# Nanobody substitutions against a bacterial sensory transduction regulator

The target is a bacterial sensory transduction regulator, possibly just one domain of it.

Target sequence: MDKNEVLEKLEVLGFDIEEVPDFGYIFKFEGLTLLYMPDDDEDFLRFAAPNVFDVTDENRAFVLEVVNETNLTIKYSKVCAYGEQVWVFYEYRMFGGELEDIIEHSLYLLRATVALFHRKVEGSDIEVNENYDEKGEES

The binder is a 117-residue nanobody, starting from: EVQLVESGGGLVQTGGSLRLSCTASGSIDDFYVVGWYRQVPGTQYELVAGILFRVITKYEDSVKGRFTISRDNAKNTLYLQMNSLKPEDTGMYYCAGKGVDDKDFSWGQGTQVTVSS

The predicted pose of the binder on its target:
Amino acid sequence: MDKNEVLEKLEVLGFDIEEVPDFGYIFKFEGLTLLYMPDDDEDFLRFAAPNVFDVTDENRAFVLEVVNETNLTIKYSKVCAYGEQVWVFYEYRMFGGELEDIIEHSLYLLRATVALFHRKVEGSDIEVNENYDEKGEES
Amino acid sequence: EVQLVESGGGLVQTGGSLRLSCTASGSIDDFYVVGWYRQVPGTQYELVAGILFRVITKYEDSVKGRFTISRDNAKNTLYLQMNSLKPEDTGMYYCAGKGVDDKDFSWGQGTQVTVSS
Repeated sequence: MDKNEVLEKLEVLGFDIEEVPDFGYIFKFEGLTLLYMPDDDEDFLRFAAPNVFDVTDENRAFVLEVVNETNLTIKYSKVCAYGEQVWVFYEYRMFGGELEDIIEHSLYLLRATVALFHRKVEGSDIEVNENYDEKGEES
Repeated sequence: EVQLVESGGGLVQTGGSLRLSCTASGSIDDFYVVGWYRQVPGTQYELVAGILFRVITKYEDSVKGRFTISRDNAKNTLYLQMNSLKPEDTGMYYCAGKGVDDKDFSWGQGTQVTVSS
């Protein structure tokens, strides 16, 4: 897939695209900064929502758990702890279909995934293993 | 408005090493993209190494494996470690970055790197 095709469709959809030389293109969508990263593998469409949450030594275990729980719930997108940040990626191998429809789907799914991740972080309901017994009884 | 100041350039023999430093007047983490660019006399600027959103790194093909870009948040400094230097690495090296709300890149004044045979 040609990056100029993707850029043209984004412009038709009304986005103001900023080129980041040698990296890709950024634009705003409903409160998010999104990144279009053209892939050398021309079969893939790749978008990202960079830095949607900060990762520290103190919160890393909690964040990784929420990342895992979010990924178990969603389709197409993936949530990653990436350096000191959480990112959401959308990657799609093009086999046909309408590029504009796939782009619109990717953007809404990225935003929905970010919102879901944030809701899980704010509502932080980390499940405890329910079959865990008090230690000391079995010893 | 944010100023970038490079240092660490100089004259070095082929095979030698230099470490360039770039200090920002504001926080370097305010740049969503920041990197090192070079200009060989009579040419355009080219990206040598860059960092996007503090995690994605990219290198020009000719410097891969020899140069390493890094940040030190505590010192508010971007580095370029340059190893196995070659005469073709000679040029003026610039630190440049752009924040999310900025219209244009901010550029330093440059530091000269000269690699002798």

The target's site includes strand residues E18, V20, F23, I26, L35, Y82, Q85 and W87, plus loop residues P21, D22, P50 and G83. Numbering runs sequentially along each chain, without an antibody scheme. All structures and binding outcomes here are computed, not measured.

Each round modifies the running best, and its substitutions carry forward only if the variant beats it.

## Round 1: Y to W at position 32, I to L at 56, K to Q at 58, F to I at 105

The model predicts impaired binding. In the starting binder, Y32 in CDR1 hydrogen-bonds to target E18, while in CDR2, I56 packs against target F23, Y82 and W87 and K58 hydrogen-bonds to target D22's backbone. Binder F105 in CDR3 has no steady contact. The variant cannot be placed confidently, so the cause is unclear.

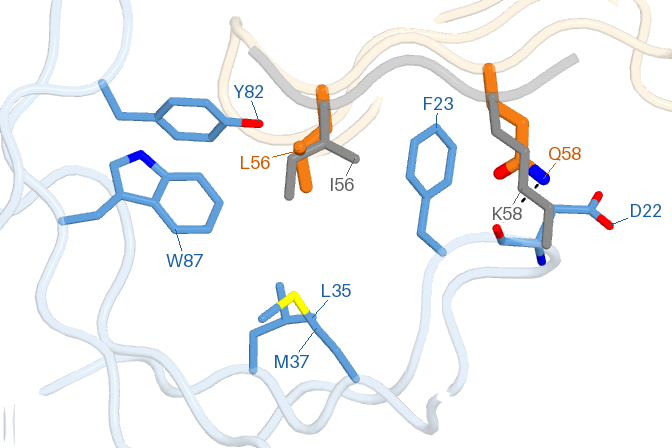
Binder I to L at 56 and K to Q at 58 (old side chains gray, new orange), with target D22, F23, Y82 and W87 in blue. Only one of the repeated predictions is pictured each time, with dashes for its possible hydrogen bonds; only those that persist from model to model count as bonds in the text.

## Round 2: G to S at position 50, I to P at 56, F to L at 105

My read is a loss in predicted affinity. Binder G50 in CDR2 only grazes target F23. Proline at 56 removes a backbone NH and could distort the segment facing the target's aromatics, though no reliable pose confirms that.

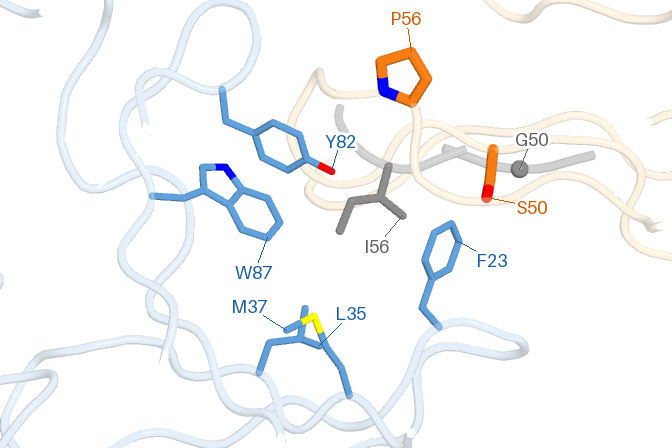
Binder I to P at 56 and G to S at 50, with target F23, Y82 and W87.

## Round 3: V to P at position 33, F to R at 105

The running best is expected to remain the better binder. Its V33 in CDR1 rests on target V20 and F23, a natural hydrophobic match. Proline might disturb that backbone, but the variant's placement is too uncertain to separate it from the arginine.

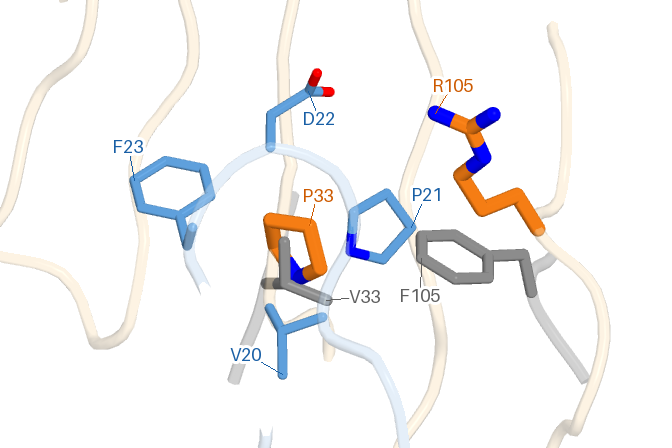
Binder V to P at 33 and F to R at 105, with target V20, P21 and F23.

## Round 4: Y to K at position 32, L to I at 52, K to R at 98, V to Y at 100

With these installed, the binder is predicted to be far inferior, and its pose is unresolved. Lysine at 32 puts charge where a ring covers target V20 and I26, plausibly a poor trade. Also altered are binder L52, against target F23 and L35; binder K98, salt-bridged to target E18; and the peripheral binder V100.

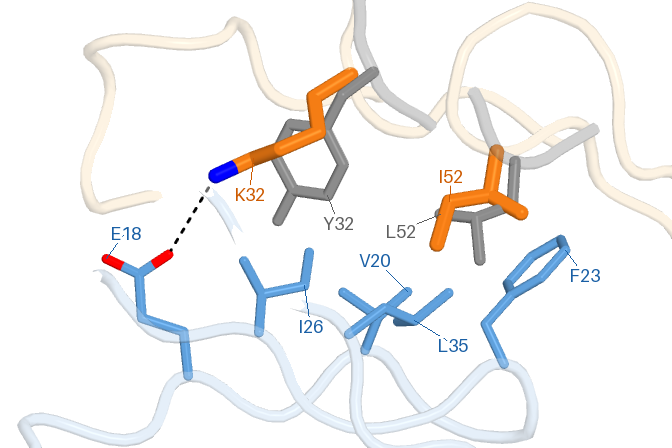
Binder Y to K at 32 and L to I at 52, with target V20, F23, I26 and L35.

## Round 5: Y to F at position 32, F to I at 53, R to E at 54

Modelled binding is impaired, with no dependable pose. Binder F53 in CDR2 lies against target I26, L35, P50 and W87, a spread isoleucine may struggle to cover. Glutamate also reverses the charge of binder R54, which pairs with target D54. Either could outweigh removing the hydroxyl at 32.

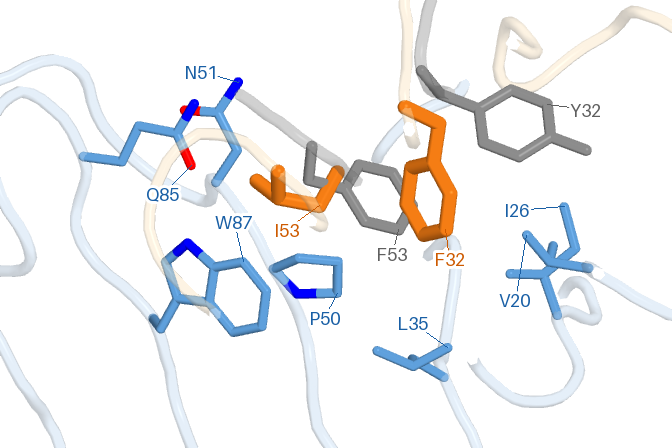
Binder F to I at 53 and Y to F at 32, with target V20, I26, P50 and W87.

## Round 6: G to S at position 50, F to A at 53, V to Y at 55, I to V at 56

I read this prediction as a large loss in affinity. Alanine strips away the binder's ring at 53, while tyrosine adds bulk where binder V55 meets target Y82 and W87. A gap beside a crowded spot is plausible, but the model offers no trustworthy arrangement.

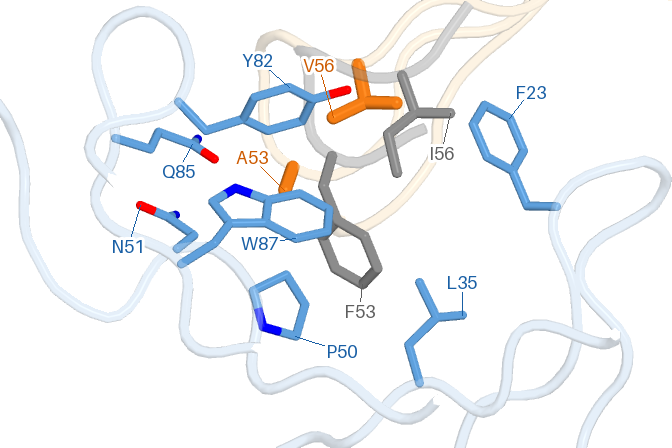
Binder F to A at 53 and I to V at 56, with target F23, P50, Y82 and W87.

## Round 7: V to T at position 55, F to Y at 105

This pair is predicted to outperform the running best, and both carry forward. Threonine has valine's shape, so binder T55 keeps the packing on target Y82 and W87 while adding a hydrogen bond to target Q85. Binder Y105 now brushes target V20 and P21, though binder F53 loses target L35. Either substitution could supply the gain.

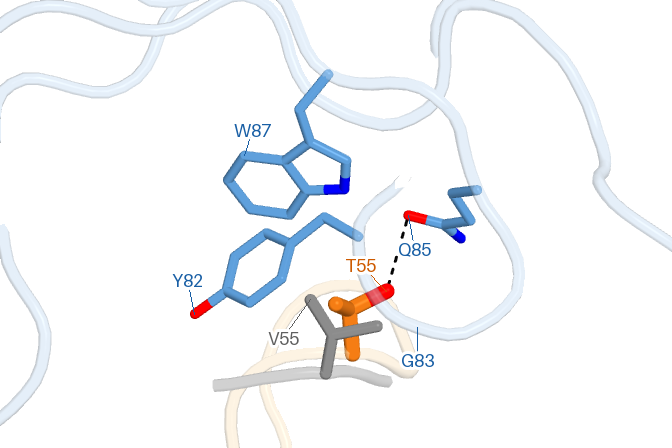
Binder V to T at 55, with target Y82, G83, Q85 and W87.

## Round 8: G to V at position 50, I to M at 51, F to I at 53

The model expects a far inferior binder and settles on no pose. Binder G50 and I51 only skim target F23, but a small contact need not mean spare room. Valine may crowd that spot, while isoleucine again removes the ring that meets target W87.

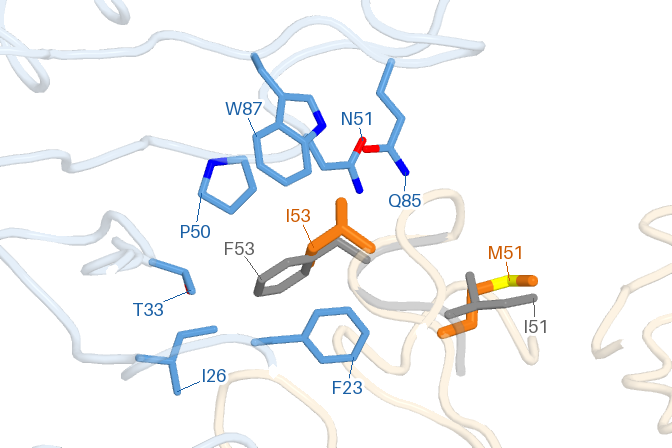
Binder F to I at 53 and I to M at 51, with target F23, I26, P50 and W87.

## Round 9: L to W at position 52, R to I at 54, K to F at 58, Y to H at 105

Predicted binding is severely impaired. Tryptophan may be too large for binder L52's place against target F23 and L35. The new side chains at 54 and 58 also cannot make the old polar links to target D54 and D22. Without a credible pose, these remain guesses.

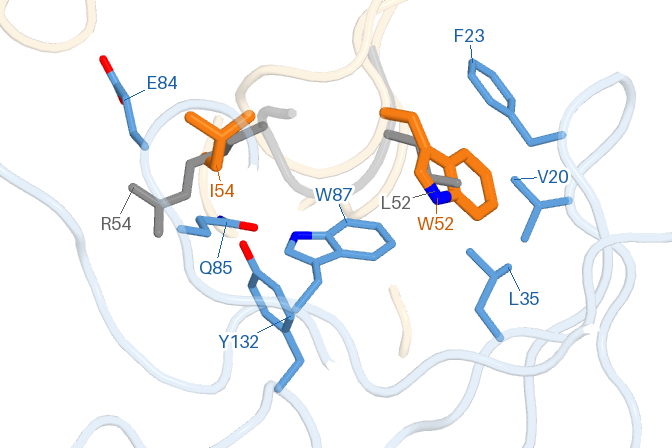
Binder R to I at 54 and L to W at 52, overlaid on the earlier design's pose, with target F23, L35 and Q85.

## Round 10: V to T at position 33, G to Q at 50, R to F at 54, K to R at 58

My read is a steep drop in computed affinity. Threonine brings a hydroxyl toward target V20 and F23, glutamine enlarges binder position 50, and phenylalanine cannot pair with target D54. Arginine keeps the charge at 58. The new contacts are unresolved, leaving no single culprit.

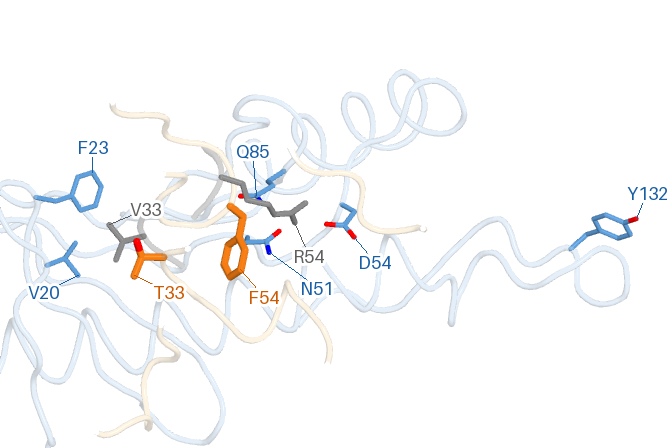
Binder R to F at 54 and V to T at 33, with target V20, F23 and D54.

## Round 11: Y to F at position 32, V to T at 33, F to D at 53, I to M at 56

The running best keeps its predicted lead. Binder D53 retains the backbone hydrogen bond to target Q85 but loses the packing on target I26, P50 and W87. Binder T33 and M56 both let go of target F23, and binder F32 cannot hydrogen-bond to target E18.

New contacts, from binder M56 to target M37 and binder L52 to target W87, apparently do not compensate. I suspect the lost hydrophobic coverage.

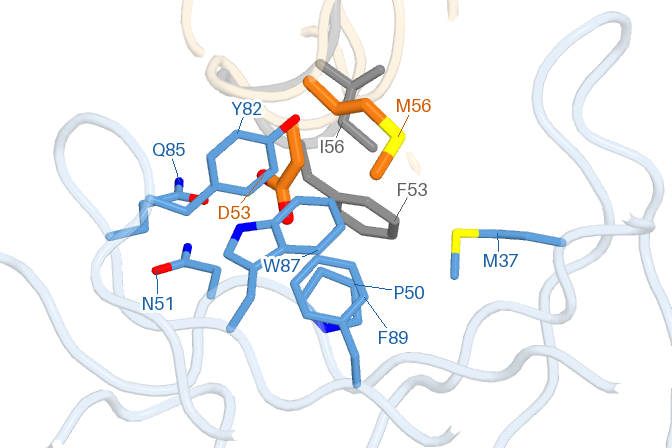
Binder F to D at 53 and I to M at 56, with target M37, P50, Q85 and W87.

## Round 12: G to R at position 50, I to L at 56

With this pair, the binder is modelled as far inferior and has no convincing placement. Arginine puts a long, charged chain near target F23 where the binder had none. Leucine shifts the branch point facing target Y82 and W87, which may also matter.

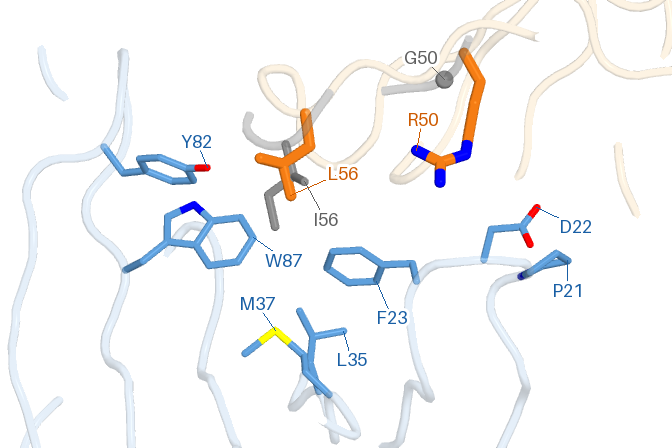
Binder I to L at 56 and G to R at 50, with target F23, Y82 and W87.

## Round 13: V to M at position 33, G to L at 50, R to Y at 54, I to F at 56

The model reports greatly impaired binding. Binder positions 33, 50 and 56 all border target F23 and all grow, while tyrosine gives up the charge facing target D54. Overcrowding seems likely, although no firm pose shows it.

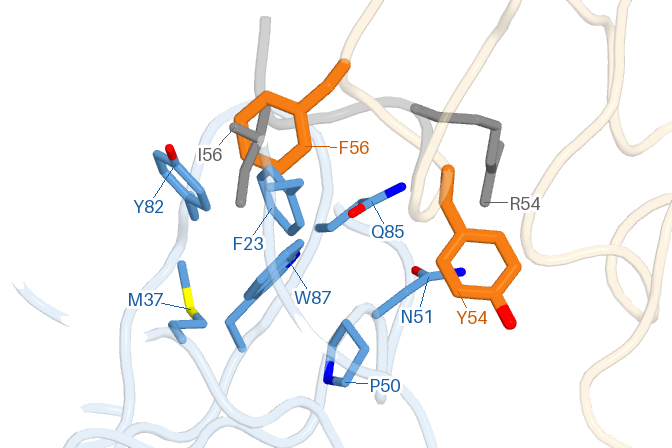
Binder I to F at 56 and R to Y at 54, with target F23, Y82 and W87.

## Round 14: V to Y at position 33, G to Q at 50

I read this as a major loss in predicted affinity. Both substitutions enlarge binder residues beside target F23. The variant's position is again uncertain, but the pattern suggests little room around that ring.

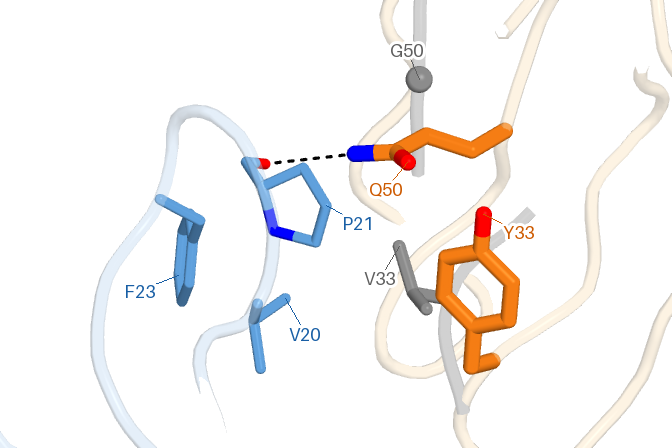
Binder V to Y at 33 and G to Q at 50, with target V20, P21 and F23.

## Round 15: Y to F at position 32, I to V at 56, V to L at 100

This variant is expected to outperform the running best, so all three stay. Binder F32 loses the hydrogen bond to target E18 but still covers target V20 and I26. Binder V56, smaller yet still beta-branched, keeps target F23, Y82 and W87. Binder L100 gains a light touch on target I26 and T33. These contacts do not clearly explain the gain.

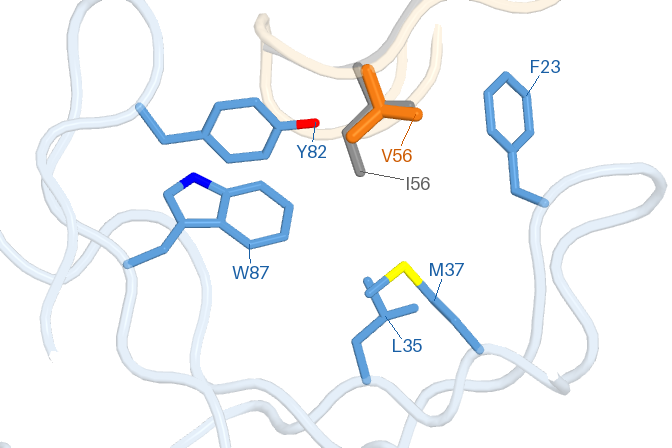
Binder I to V at 56, with target F23, Y82 and W87.

## Round 16: D to S at position 29, F to L at 31, R to G at 54, T to V at 55

The prediction is a superior binder, and all four carry forward. Binder positions 29 and 31 in CDR1 make no steady contact before or after. Binder G54 gives up arginine's links to target N51 and D54 and only grazes target Q85. Binder V55 trades its predecessor's hydrogen bond to Q85 for packing, keeping target Y82 and W87.

Those polar links are evidently dispensable here. Glycine may ease the CDR2 turn, but nothing isolates that effect.

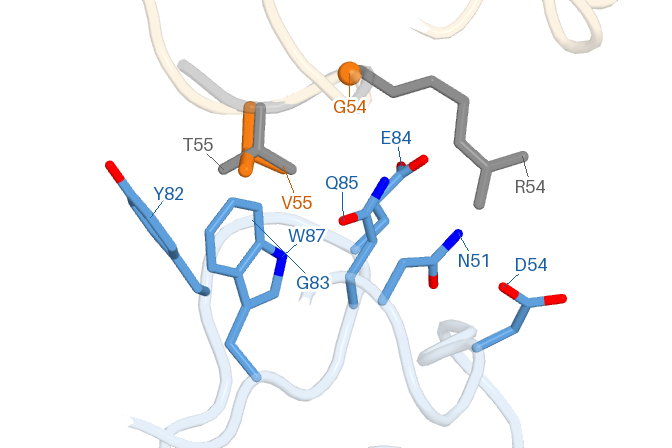
Binder T to V at 55 and R to G at 54, with target N51, D54, Y82, Q85 and W87.

## Round 17: F to L at position 32, G to R at 50, Y to L at 105

Computed binding is heavily impaired, and the pose is undetermined. The binder loses the ring covering target V20 and I26 and the one brushing target P21. Arginine again replaces glycine near target F23, so neither leucine can be blamed alone.

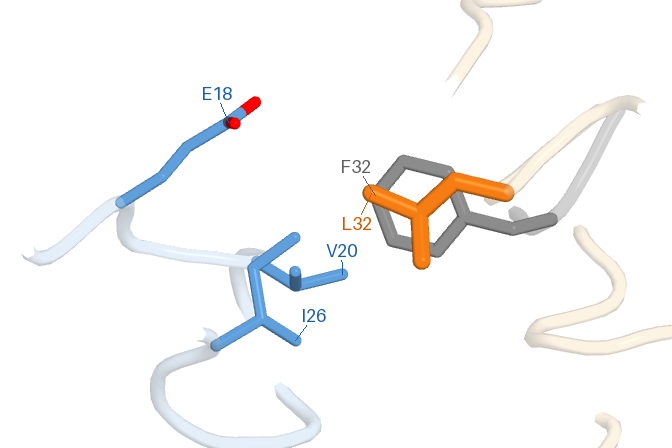
Binder F to L at 32, with target E18, V20 and I26.

## Round 18: L to F at position 52, V to F at 55, K to R at 98

My read is a large fall in predicted affinity. Binder R98 keeps the salt bridge to target E18, F52 adds target V20, and F55 swaps target Q85 for G83. However, binder F32 and F53 both lose target I26, and binder V33 loses target V20. The larger rings probably displace their neighbors.

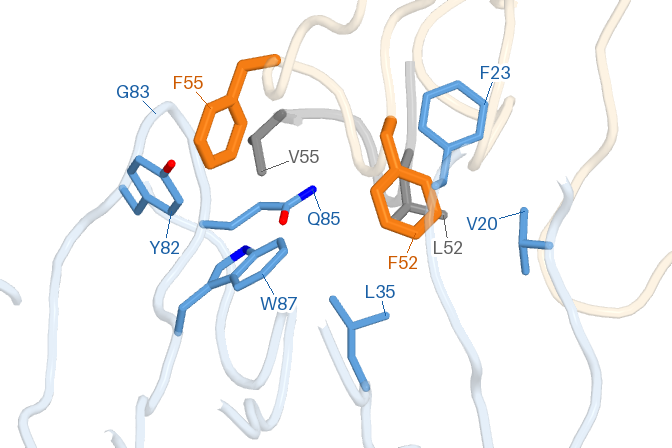
Binder V to F at 55 and L to F at 52, with target V20, F23, Y82, G83 and W87.

## What this target wants from a binder

The best design comes from round 16 and is predicted to bind far better than the start, with a confidently modelled interface. It carries S29, L31, F32, G54, V56, L100 and Y105, with position 55 back to valine.

Final sequence: EVQLVESGGGLVQTGGSLRLSCTASGSISDLFVVGWYRQVPGTQYELVAGILFGVVTKYEDSVKGRFTISRDNAKNTLYLQMNSLKPEDTGMYYCAGKGLDDKDYSWGQGTQVTVSS

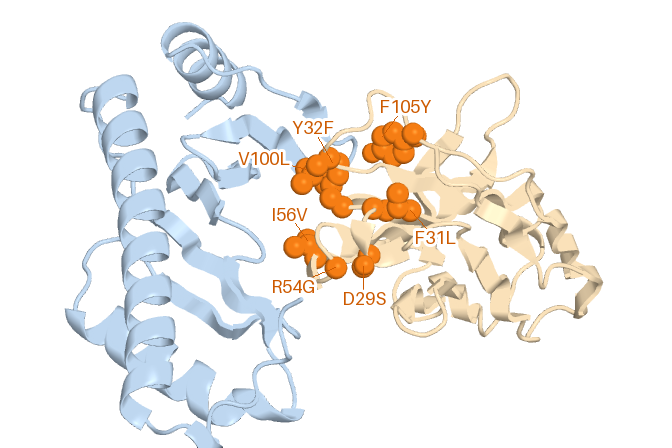
The final complex, with target pale blue, binder pale orange and side chains differing from the start as orange spheres.

The predictions favor a closely fitted hydrophobic surface built from CDR1 and CDR2. Phenylalanine suits binder position 32, over target V20 and I26, and position 53, against target I26, P50 and W87, where the backbone also hydrogen-bonds to target Q85.

Around target F23, they favor modest aliphatic side chains: binder V33, L52 and V56. Valine or threonine fits binder position 55 against target Y82 and W87. At the edges, binder K98 pairs with target E18, K58 packs on target F23, and framework L47 rests on target D22. The salt bridge from binder position 54 is optional.

The predictions argue against replacing binder G50, removing the ring at 32 or 53, or putting proline or extra bulk at 33, 52, 55 or 56. Since every round combines substitutions, these are recurring patterns rather than isolated effects.